A minibinder at the surface of TusB

The starting design is an 82-residue helical minibinder that lays its second and third helices against TusB, a sulfur transfer complex subunit from Buchnera aphidicola. Every structure and binding outcome described here comes from computation, and nothing has been measured.

Target: MLHILLHSPYKISIKSLLSLSSETDDLVCIQDGVILGIKNNIYFKKIHFFFKIIYFLEDDLYARGLYKFILKSDKIIDYNCFVKLTAKHKKSITW

Starting design: GLLEEIEEAIEEESAKNILSHAIAIVADRKAELEEGGAYEVYMSFLEEQADIFDSDDEEELDEKAEEIGQKLQELKEKLENQ

Here is the predicted structure of the unmutated complex.
């Protein structure tokens, strides 16, 4: 299952996100969800182990001026990759 | 809310954690800060501090933590007056 984080990790129930997640699930962060990807983010530290891969949409990082604050090792994807990711999963949940 | 988030960030002991928290607070308030024209001002300030994520210089880190904390206090006061 794909989790799509649209809202800031500061504005959602992290407990609910983790309770509905599986280690085989992917997380993709778009819009304000990309805040999760800031270096040293406390919520990323809590949730990282609960997902197989966490992705961050490049355009939303750029639009917020956050691109310089992201680790080089993070999975940054473009919109085409995002579309492919949503098509790969039969089920998704939005946060 | 925002005031509590700013207070928590100010209480951070590590400059790297303070900076990370400050960036998140400002980004999370993008719509509010764009109306006041302040978003780019605060993000530019934080971007100037980005090198501290890779610094091991404790004296520099202590000075930067104080500067970032003072900037967050300024932000808190600005938003309290809106």
């Amino acid at each position: 299952m794909l989790h799509i984080l649209l809202h800031s990790p500061y504005k959602i129930s992290i407990k609910s996100l983790l309770s509905l997640s599986s280690e085989t699930d992917d997380l993709v962060c778009i819009q304000d969800g990309v805040i999760l990807g800031i270096k040293n983010n406390i919520y990323f530290k809590k949730i990282h182990f609960f997902f197989k891969i966490i992705y961050f949409l490049e355009d939303d990082l750029y639009a917020r001026g956050l691109y310089k604050f992201i680790l080089k090792s993070d999975k940054i994807i473009d919109y085409n990759c995002f579309v492919k990711l949503t098509a790969k999963h039969k089920k998704s949940i939005t946060w | 809310g925002l005031l509590e988030e700013i207070e928590e960030a100010i209480e951070e002991e590590s400059a790297k954690n303070i900076l990370s928290h400050a960036i998140a607070i400002v980004a999370d308030r993008k719509a509010e800060l764009e109306e006041g024209g302040a978003y780019e001002v605060y993000m530019s300030f934080l971007e100037e501090q980005a090198d501290i994520f890779d610094s091991d210089d404790e004296e520099e880190l202590d000075e930067k933590a104080e500067e970032i904390g003072q900037k967050l206090q300024e932000l808190k006061e600005k938003l309290e007056n809106q």

The binder's second helix runs past target Tyr10, Ile35, Ile38 and Leu66, with hydrogen bonds around target Asn40 at one end and Ser8 at the other. Its third helix covers target Phe69 and forms a salt bridge to Lys68. Each step mutates the binder and is compared with the reference, the best design so far.

The first step combines Ala24Pro, Leu46Gln and Ala50Val. Ala24 rests on target Tyr10, while Ala50 meets target Phe69 and Leu46 grazes it. Relative to the reference, the variant is predicted to bind far worse. No reliable pose emerges. Proline, which interrupts a helix's backbone hydrogen bonding, is the likeliest culprit.

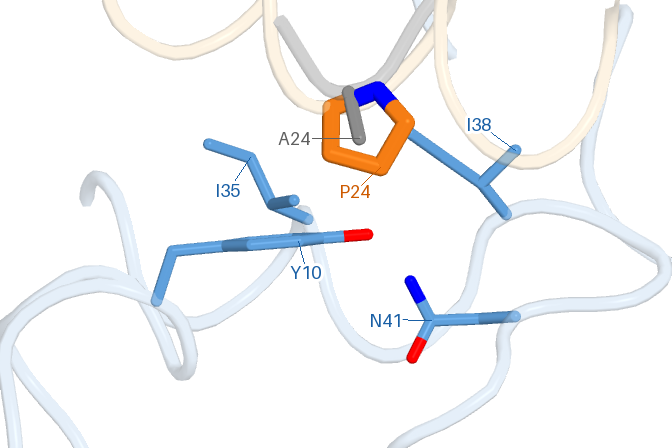
Ala24Pro overlaid on the reference pose near target Tyr10, Ile35, Ile38 and Asn41, with the old side chain gray, the new one orange and target residues blue. Throughout, dashed lines are the polar contacts of just the one model drawn; the text follows the consensus of the predictions, so the two can differ.

Next come Ser20Ala and Phe53Leu. Ser20 hydrogen-bonds to the backbone of target Lys39 and Asn40, and Phe53 leans on both residues. Put simply, the binder is predicted to hold much less tightly. Ala20 still touches Asn40 but has no hydroxyl for those bonds, and Leu53 trades Asn40 for target Phe69. The grip on this loop seems important, and a new salt bridge from binder Asp54 to Lys39 does not compensate.

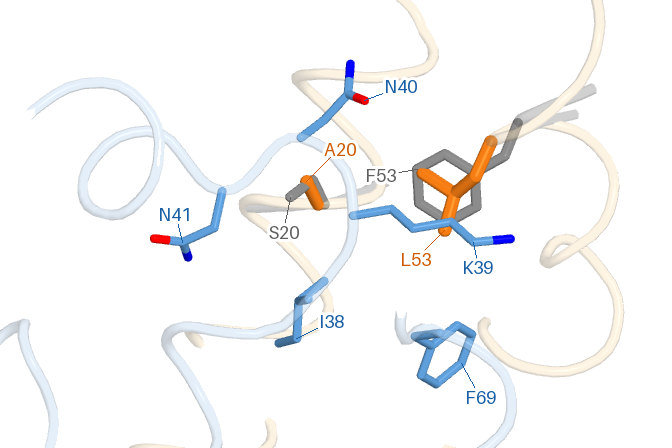
Ser20Ala and Phe53Leu beside target Ile38, Lys39, Asn40 and Phe69.

Lys16Gln and Ile23Trp alter a residue that brushes target Asn40 and one that nestles against target Ile38 and Phe69. Predicted affinity worsens sharply. The complex has no dependable pose, perhaps because tryptophan is too bulky for the space isoleucine fills.

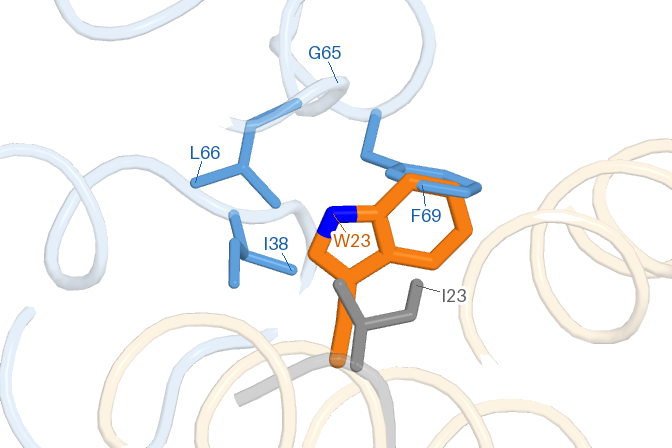
Ile23Trp overlaid on the reference pose near target Ile38, Leu66 and Phe69.

The fourth step pairs Lys16Asn with Ile23Trp, at the same contacts. Given these mutations, the variant is expected to fall far short of the reference. Again no pose is trustworthy. The shared tryptophan is the natural suspect, although it is never tested alone.

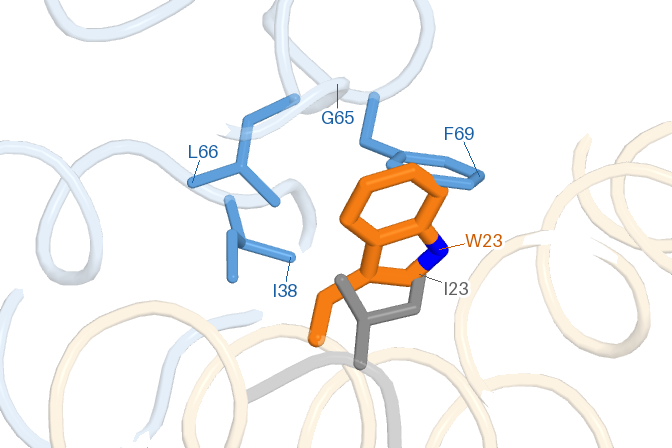
Ile23Trp overlaid on the reference pose among target Ile38, Gly65, Leu66 and Phe69.

Leu46Ile and Glu47Asp follow. Leu46 skims target Phe69, while Glu47 lies against that ring and pairs with target Lys68. The computed verdict is inconsequential, and the reference stays. Asp47 keeps the salt bridge but leaves the ring, which Ile46 now meets. The binder's first helix gains contact with target Tyr10 and Tyr43 while contacts with target Arg64 fade, so gains and losses may cancel.

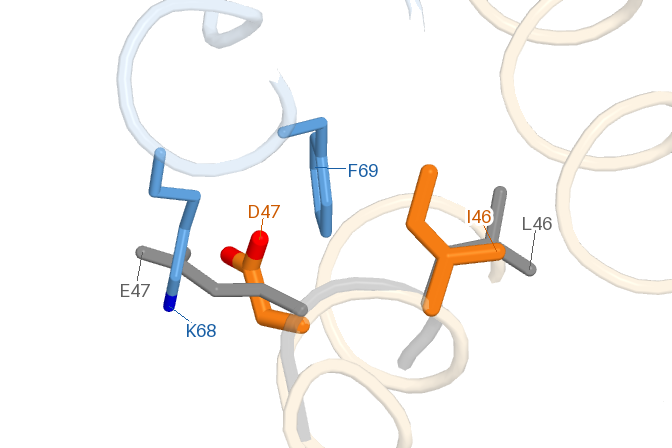
Glu47Asp and Leu46Ile beside target Lys68 and Phe69.

Lys16Ala and Asn17Arg both face target Asn40, which Lys16 grazes and Asn17 hydrogen-bonds. Against the reference, this variant is predicted to bind worse. Ala16 touches Asn40, but Arg17 gives up the bond and lies on target Ile42. That loss may matter, as may placing a positive charge near target Lys45.

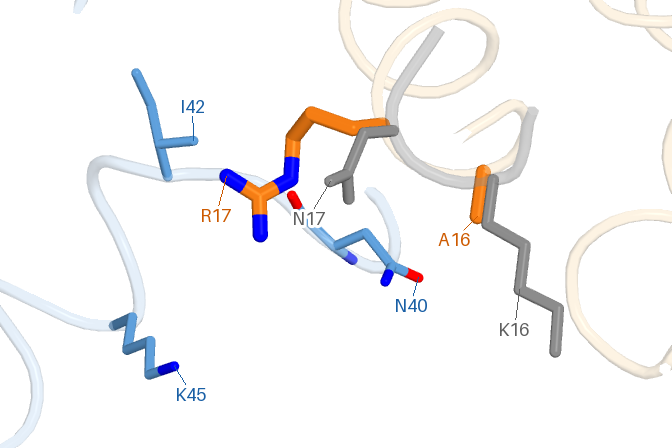
Asn17Arg and Lys16Ala beside target Asn40, Ile42 and Lys45.

Step seven makes Asn17Trp, Asp28Tyr and Tyr39Glu. The original residues hydrogen-bond to target Asn40, Ser8 and the Arg64 backbone respectively, and Asp28 also pairs with target Lys11. In short, the modelled hold is far looser. No convincing pose remains, and with three polar contacts altered and two large rings added, the cause cannot be assigned.

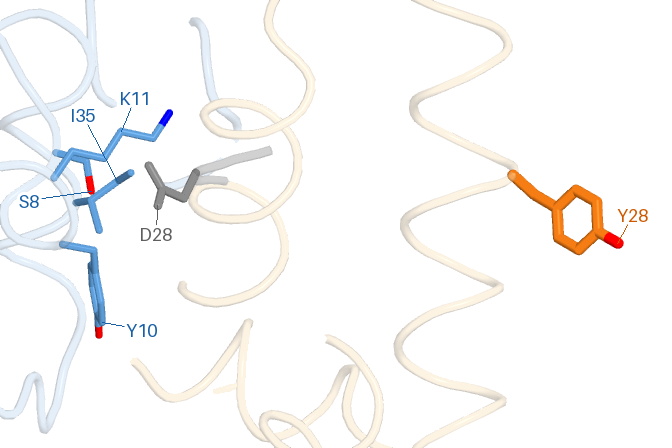
Asp28Tyr overlaid on the reference pose near target Ser8, Tyr10, Lys11 and Ile35.

Lys30Glu and Leu46Phe replace a residue lying along target Arg64 and one at the fringe of target Phe69. Computed affinity declines. Neither new side chain keeps a steady target contact. Opposite charges and neighboring rings can attract, but here the geometry apparently suits neither pairing.

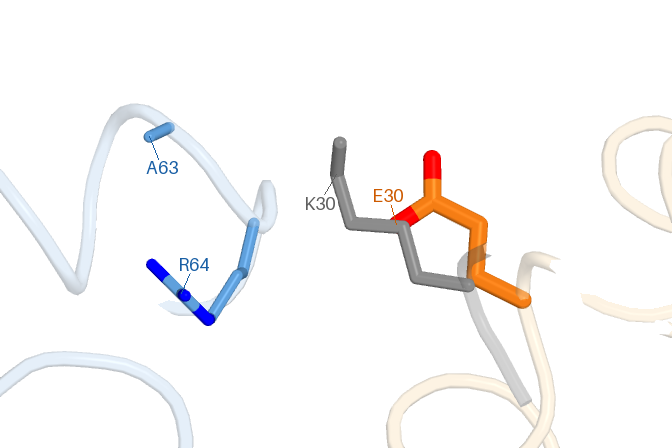
Lys30Glu beside target Ala63 and Arg64.

Asp28Arg and Glu47Val change the salt-bridge partners of target Lys11 and Lys68. The variant is expected to trail the reference by a wide margin. It finds no reliable pose, plausibly because both bridges go and arginine brings a positive charge toward Lys11.

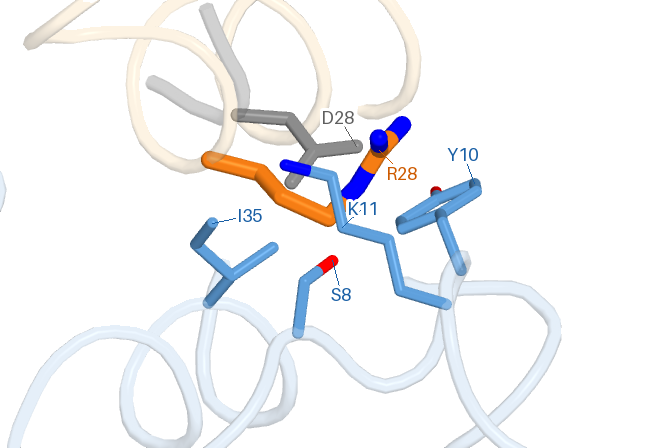
Asp28Arg overlaid on the reference pose near target Ser8, Tyr10, Lys11 and Ile35.

The tenth step makes Lys16Val, at the edge of target Asn40, and Ala24Gly, against target Tyr10. The predicted effect is detrimental. Val16 meets Asn40, but Gly24 only skims target Tyr10, Ile35 and Ile38. Losing the methyl group probably leaves a gap, and glycine also tends to weaken helices.

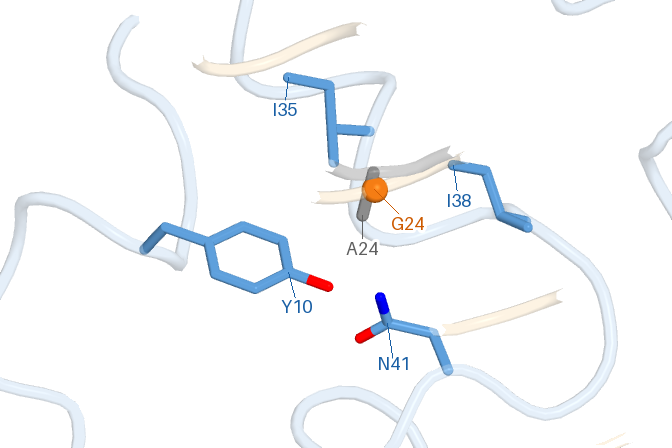
Ala24Gly beside target Tyr10, Ile35, Ile38 and Asn41.

Ala24Leu and Asp28Glu enlarge the residue on target Tyr10 and the one bonded to target Ser8 and Lys11. Compared with the reference, the variant is expected to bind far worse. No credible pose results. Taken with the proline and glycine variants, this suggests that position 24 has room for a methyl group and little more, though the longer acid may share the blame.

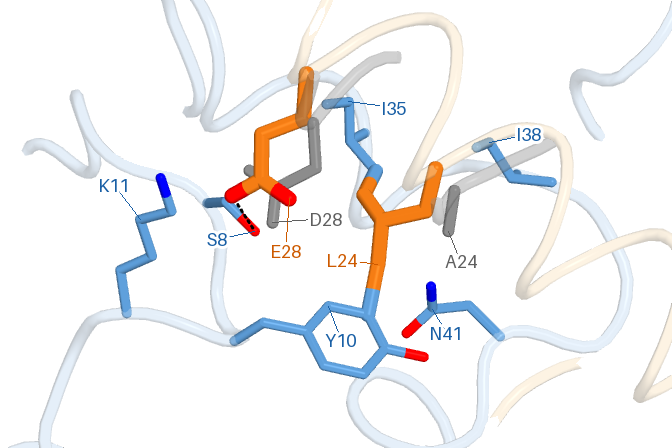
Asp28Glu and Ala24Leu near target Ser8, Tyr10, Lys11, Ile35 and Ile38.

Met43Arg, Leu46Ile and Glu47Ala all border target Phe69, and Glu47 also pairs with target Lys68. Simply put, the binder is predicted to stick much less tightly. Arg43 makes no lasting contact, Ile46 and Ala47 reach the target only faintly, and the salt bridge is gone. Since Ile46 was tolerated earlier, uncovering Phe69 and adding positive charge near Lys68 are the likelier causes.

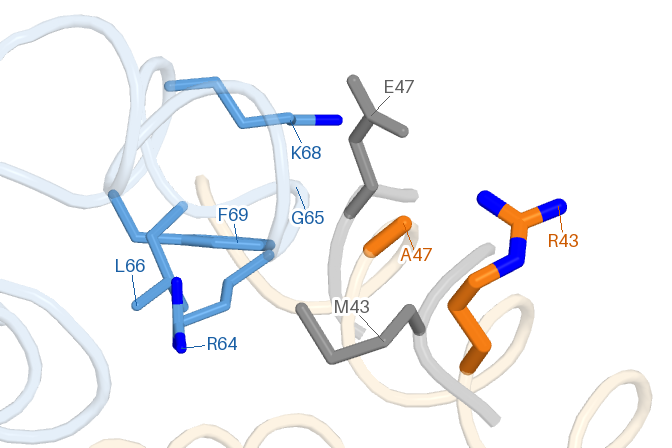
Met43Arg and Glu47Ala near target Arg64, Leu66, Lys68 and Phe69.

Asp28Met and Ala50Ile come next. Asp28 bonds to target Ser8 and Lys11 but also sits near the like charge of target Asp32, while Ala50 touches target Phe69. Predicted affinity improves, and this variant becomes the reference. Met28 settles against target Ser8, Tyr10 and Ile35, and Ile50 presents a larger side chain to Phe69. Binder His21 gains a hydrogen bond to Tyr10, and binder Lys30 leaves target Arg64 to bond with the Ala63 backbone. Flexible nonpolar packing and relief of repulsion may outweigh the lost salt bridge, but neither mutation can be credited alone.

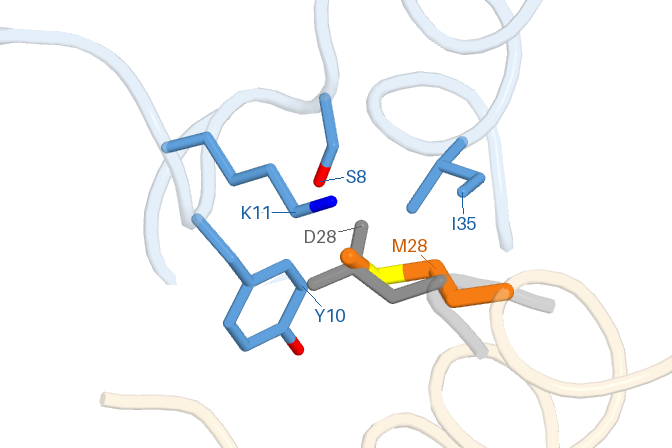
Asp28Met beside target Ser8, Tyr10, Lys11 and Ile35.

Step fourteen combines Asn17Asp, Ile23Val and Leu46Ala. Asn17 now hydrogen-bonds to target Asn40 and Lys45, Ile23 meets target Ile38 and Phe69, and Leu46 grazes Phe69. The variant is expected to surpass the reference, and all three mutations are carried forward. Asp17 keeps the Asn40 bond and forms a salt bridge to Lys45. Val23 retains both partners, and Ala46 sits against Phe69 despite its smaller size. Charge pairing and a closer fit could both contribute, although binder His21 loses its bond to target Tyr10.

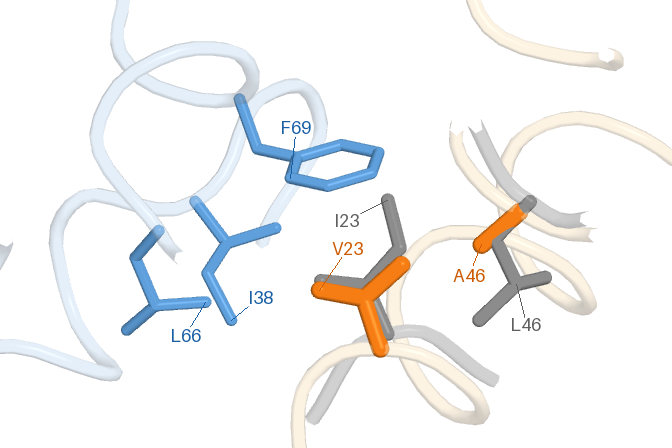
Ile23Val and Leu46Ala beside target Ile38, Leu66 and Phe69.

Val23Leu and Ile50Ser change two neighbors of target Phe69, the first also touching target Ile38 and the second target Lys68. The computed verdict is detrimental. Leu23 keeps the same partners, but Ser50 no longer reaches Lys68, and binder Ala46 loses Phe69. Serine probably covers this nonpolar surface poorly, and leucine may nudge the helices away from it.

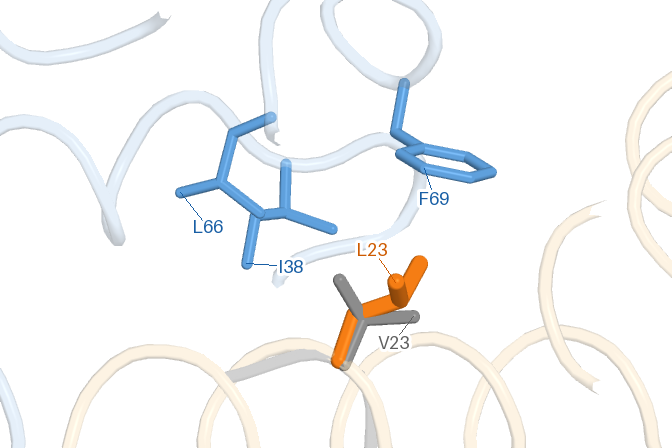
Val23Leu beside target Ile38, Leu66 and Phe69.

Arg29His and Lys30Gln follow. Arg29 lies near the like charge of target Lys11, and Lys30 hydrogen-bonds to the backbone of target Ala63. Relative to the reference, the variant is predicted to bind better, and it takes over that role. His29 has no steady contact, and Gln30 only brushes target Ala63 and Arg64. With no contact gained, the benefit plausibly comes from reduced repulsion near Lys11 and Arg64. Glutamate at position 30 also removed a positive charge, but its unfavorable result came with Leu46Phe.

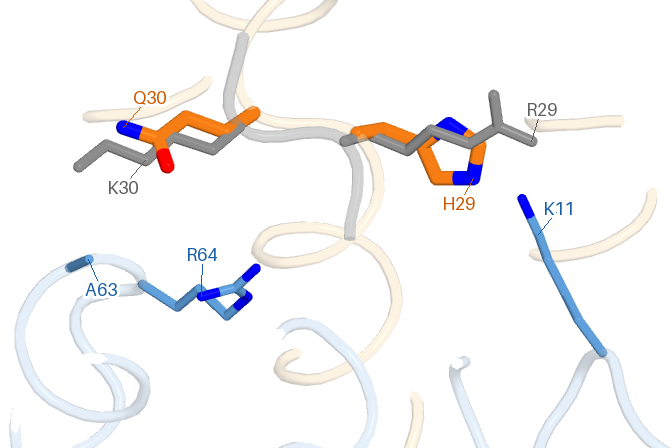
Lys30Gln and Arg29His near target Lys11, Ala63 and Arg64.

Step seventeen makes Glu13Lys, His21Phe and Ile52Val. Only His21 has a steady contact, against target Tyr10. In plain terms, the modelled binder holds less tightly. Phe21 still meets Tyr10, and the other two remain clear of the target. The contacts do not explain the decline.

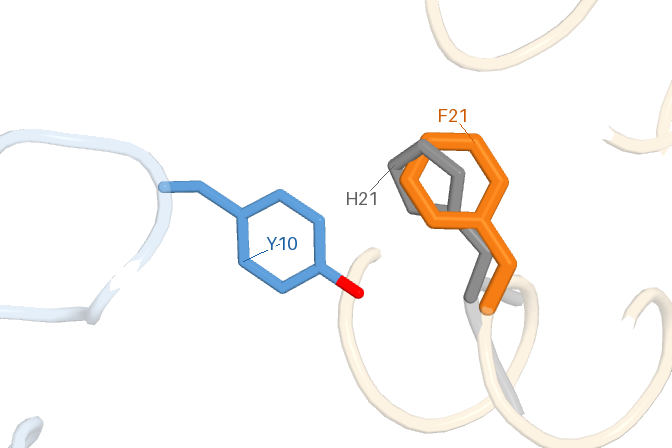
His21Phe beside target Tyr10.

Glu13Lys is then paired with Lys78Ala, neither position having a steady target contact. Predicted affinity is about maintained, and the reference is kept. Both new residues also stay off the interface. This suggests that His21Phe or Ile52Val accounts for the preceding loss.

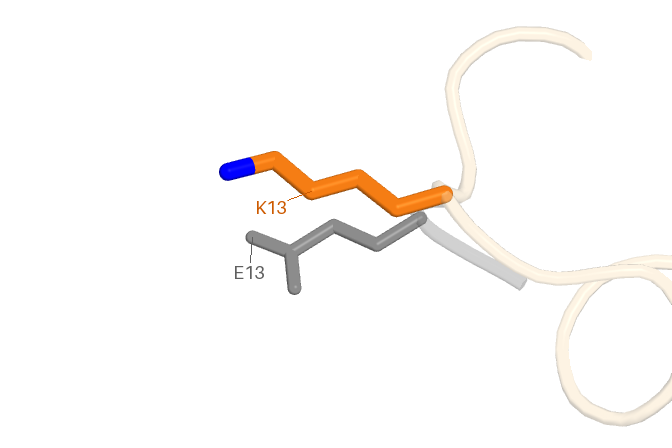
Glu13Lys, with no target residue close enough to be drawn.

Ala27Leu and Tyr39Arg alter a residue resting on target Leu66 and one skimming target Arg64 and Gly65. Given these mutations, the variant is expected to fall far below the reference. No dependable pose is found. Leucine may overfill a close contact, and arginine may repel Arg64.

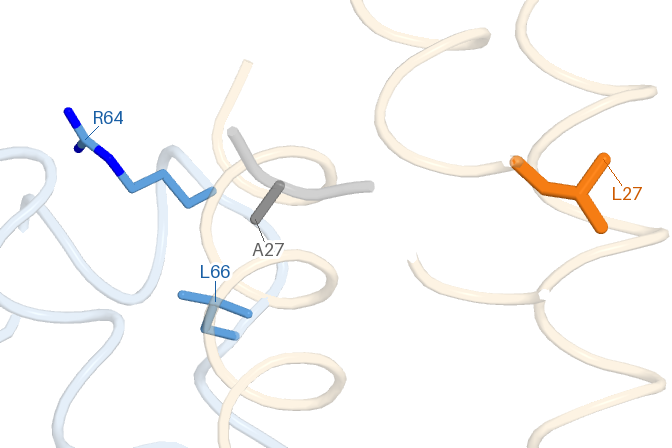
Ala27Leu overlaid on the reference pose near target Arg64 and Leu66.

The best design is therefore that of step sixteen, carrying Asn17Asp, Ile23Val, Asp28Met, Arg29His, Lys30Gln, Leu46Ala and Ala50Ile. Its interface is modelled with confidence, and it is predicted to bind far better than the starting design.

Final design: GLLEEIEEAIEEESAKDILSHAVAIVAMHQAELEEGGAYEVYMSFAEEQIDIFDSDDEEELDEKAEEIGQKLQELKEKLENQ

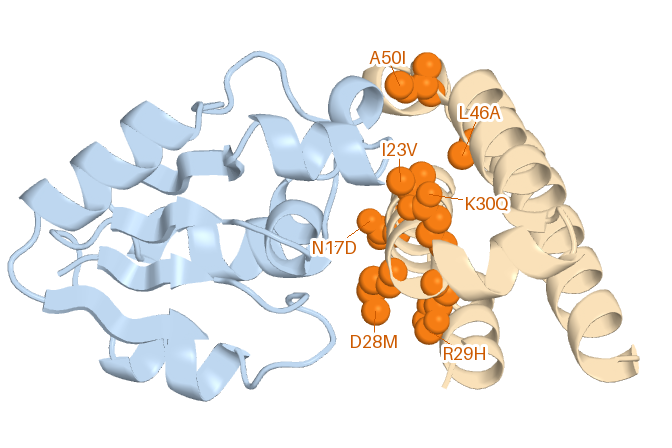
The whole final complex, with the target pale blue, the binder pale orange and side chains that differ from the start as orange spheres.

The predictions favor a closely fitted nonpolar center with polar anchors at its edge, though each preference is inferred from mutations made in groups. Target Phe69 is surrounded by binder Val23, Met43, Ala46, Ile50 and the side chain of Glu47. Alanine suits binder positions 24 and 27, against target Tyr10 and Leu66, while a flexible methionine at 28 spans target Ser8, Tyr10 and Ile35, and His21 also meets Tyr10. The target's Lys39–Asn41 loop favors a hydroxyl at binder position 20 to bond with its backbone, a phenylalanine at 53 to cover it, and an aspartate at 17 to link target Asn40 and Lys45. The predictions argue against proline or glycine at 24, extra bulk at 23, 24 and 27, stripping the cover from Phe69, and positive charges facing target Lys11, Lys45, Arg64 or Lys68.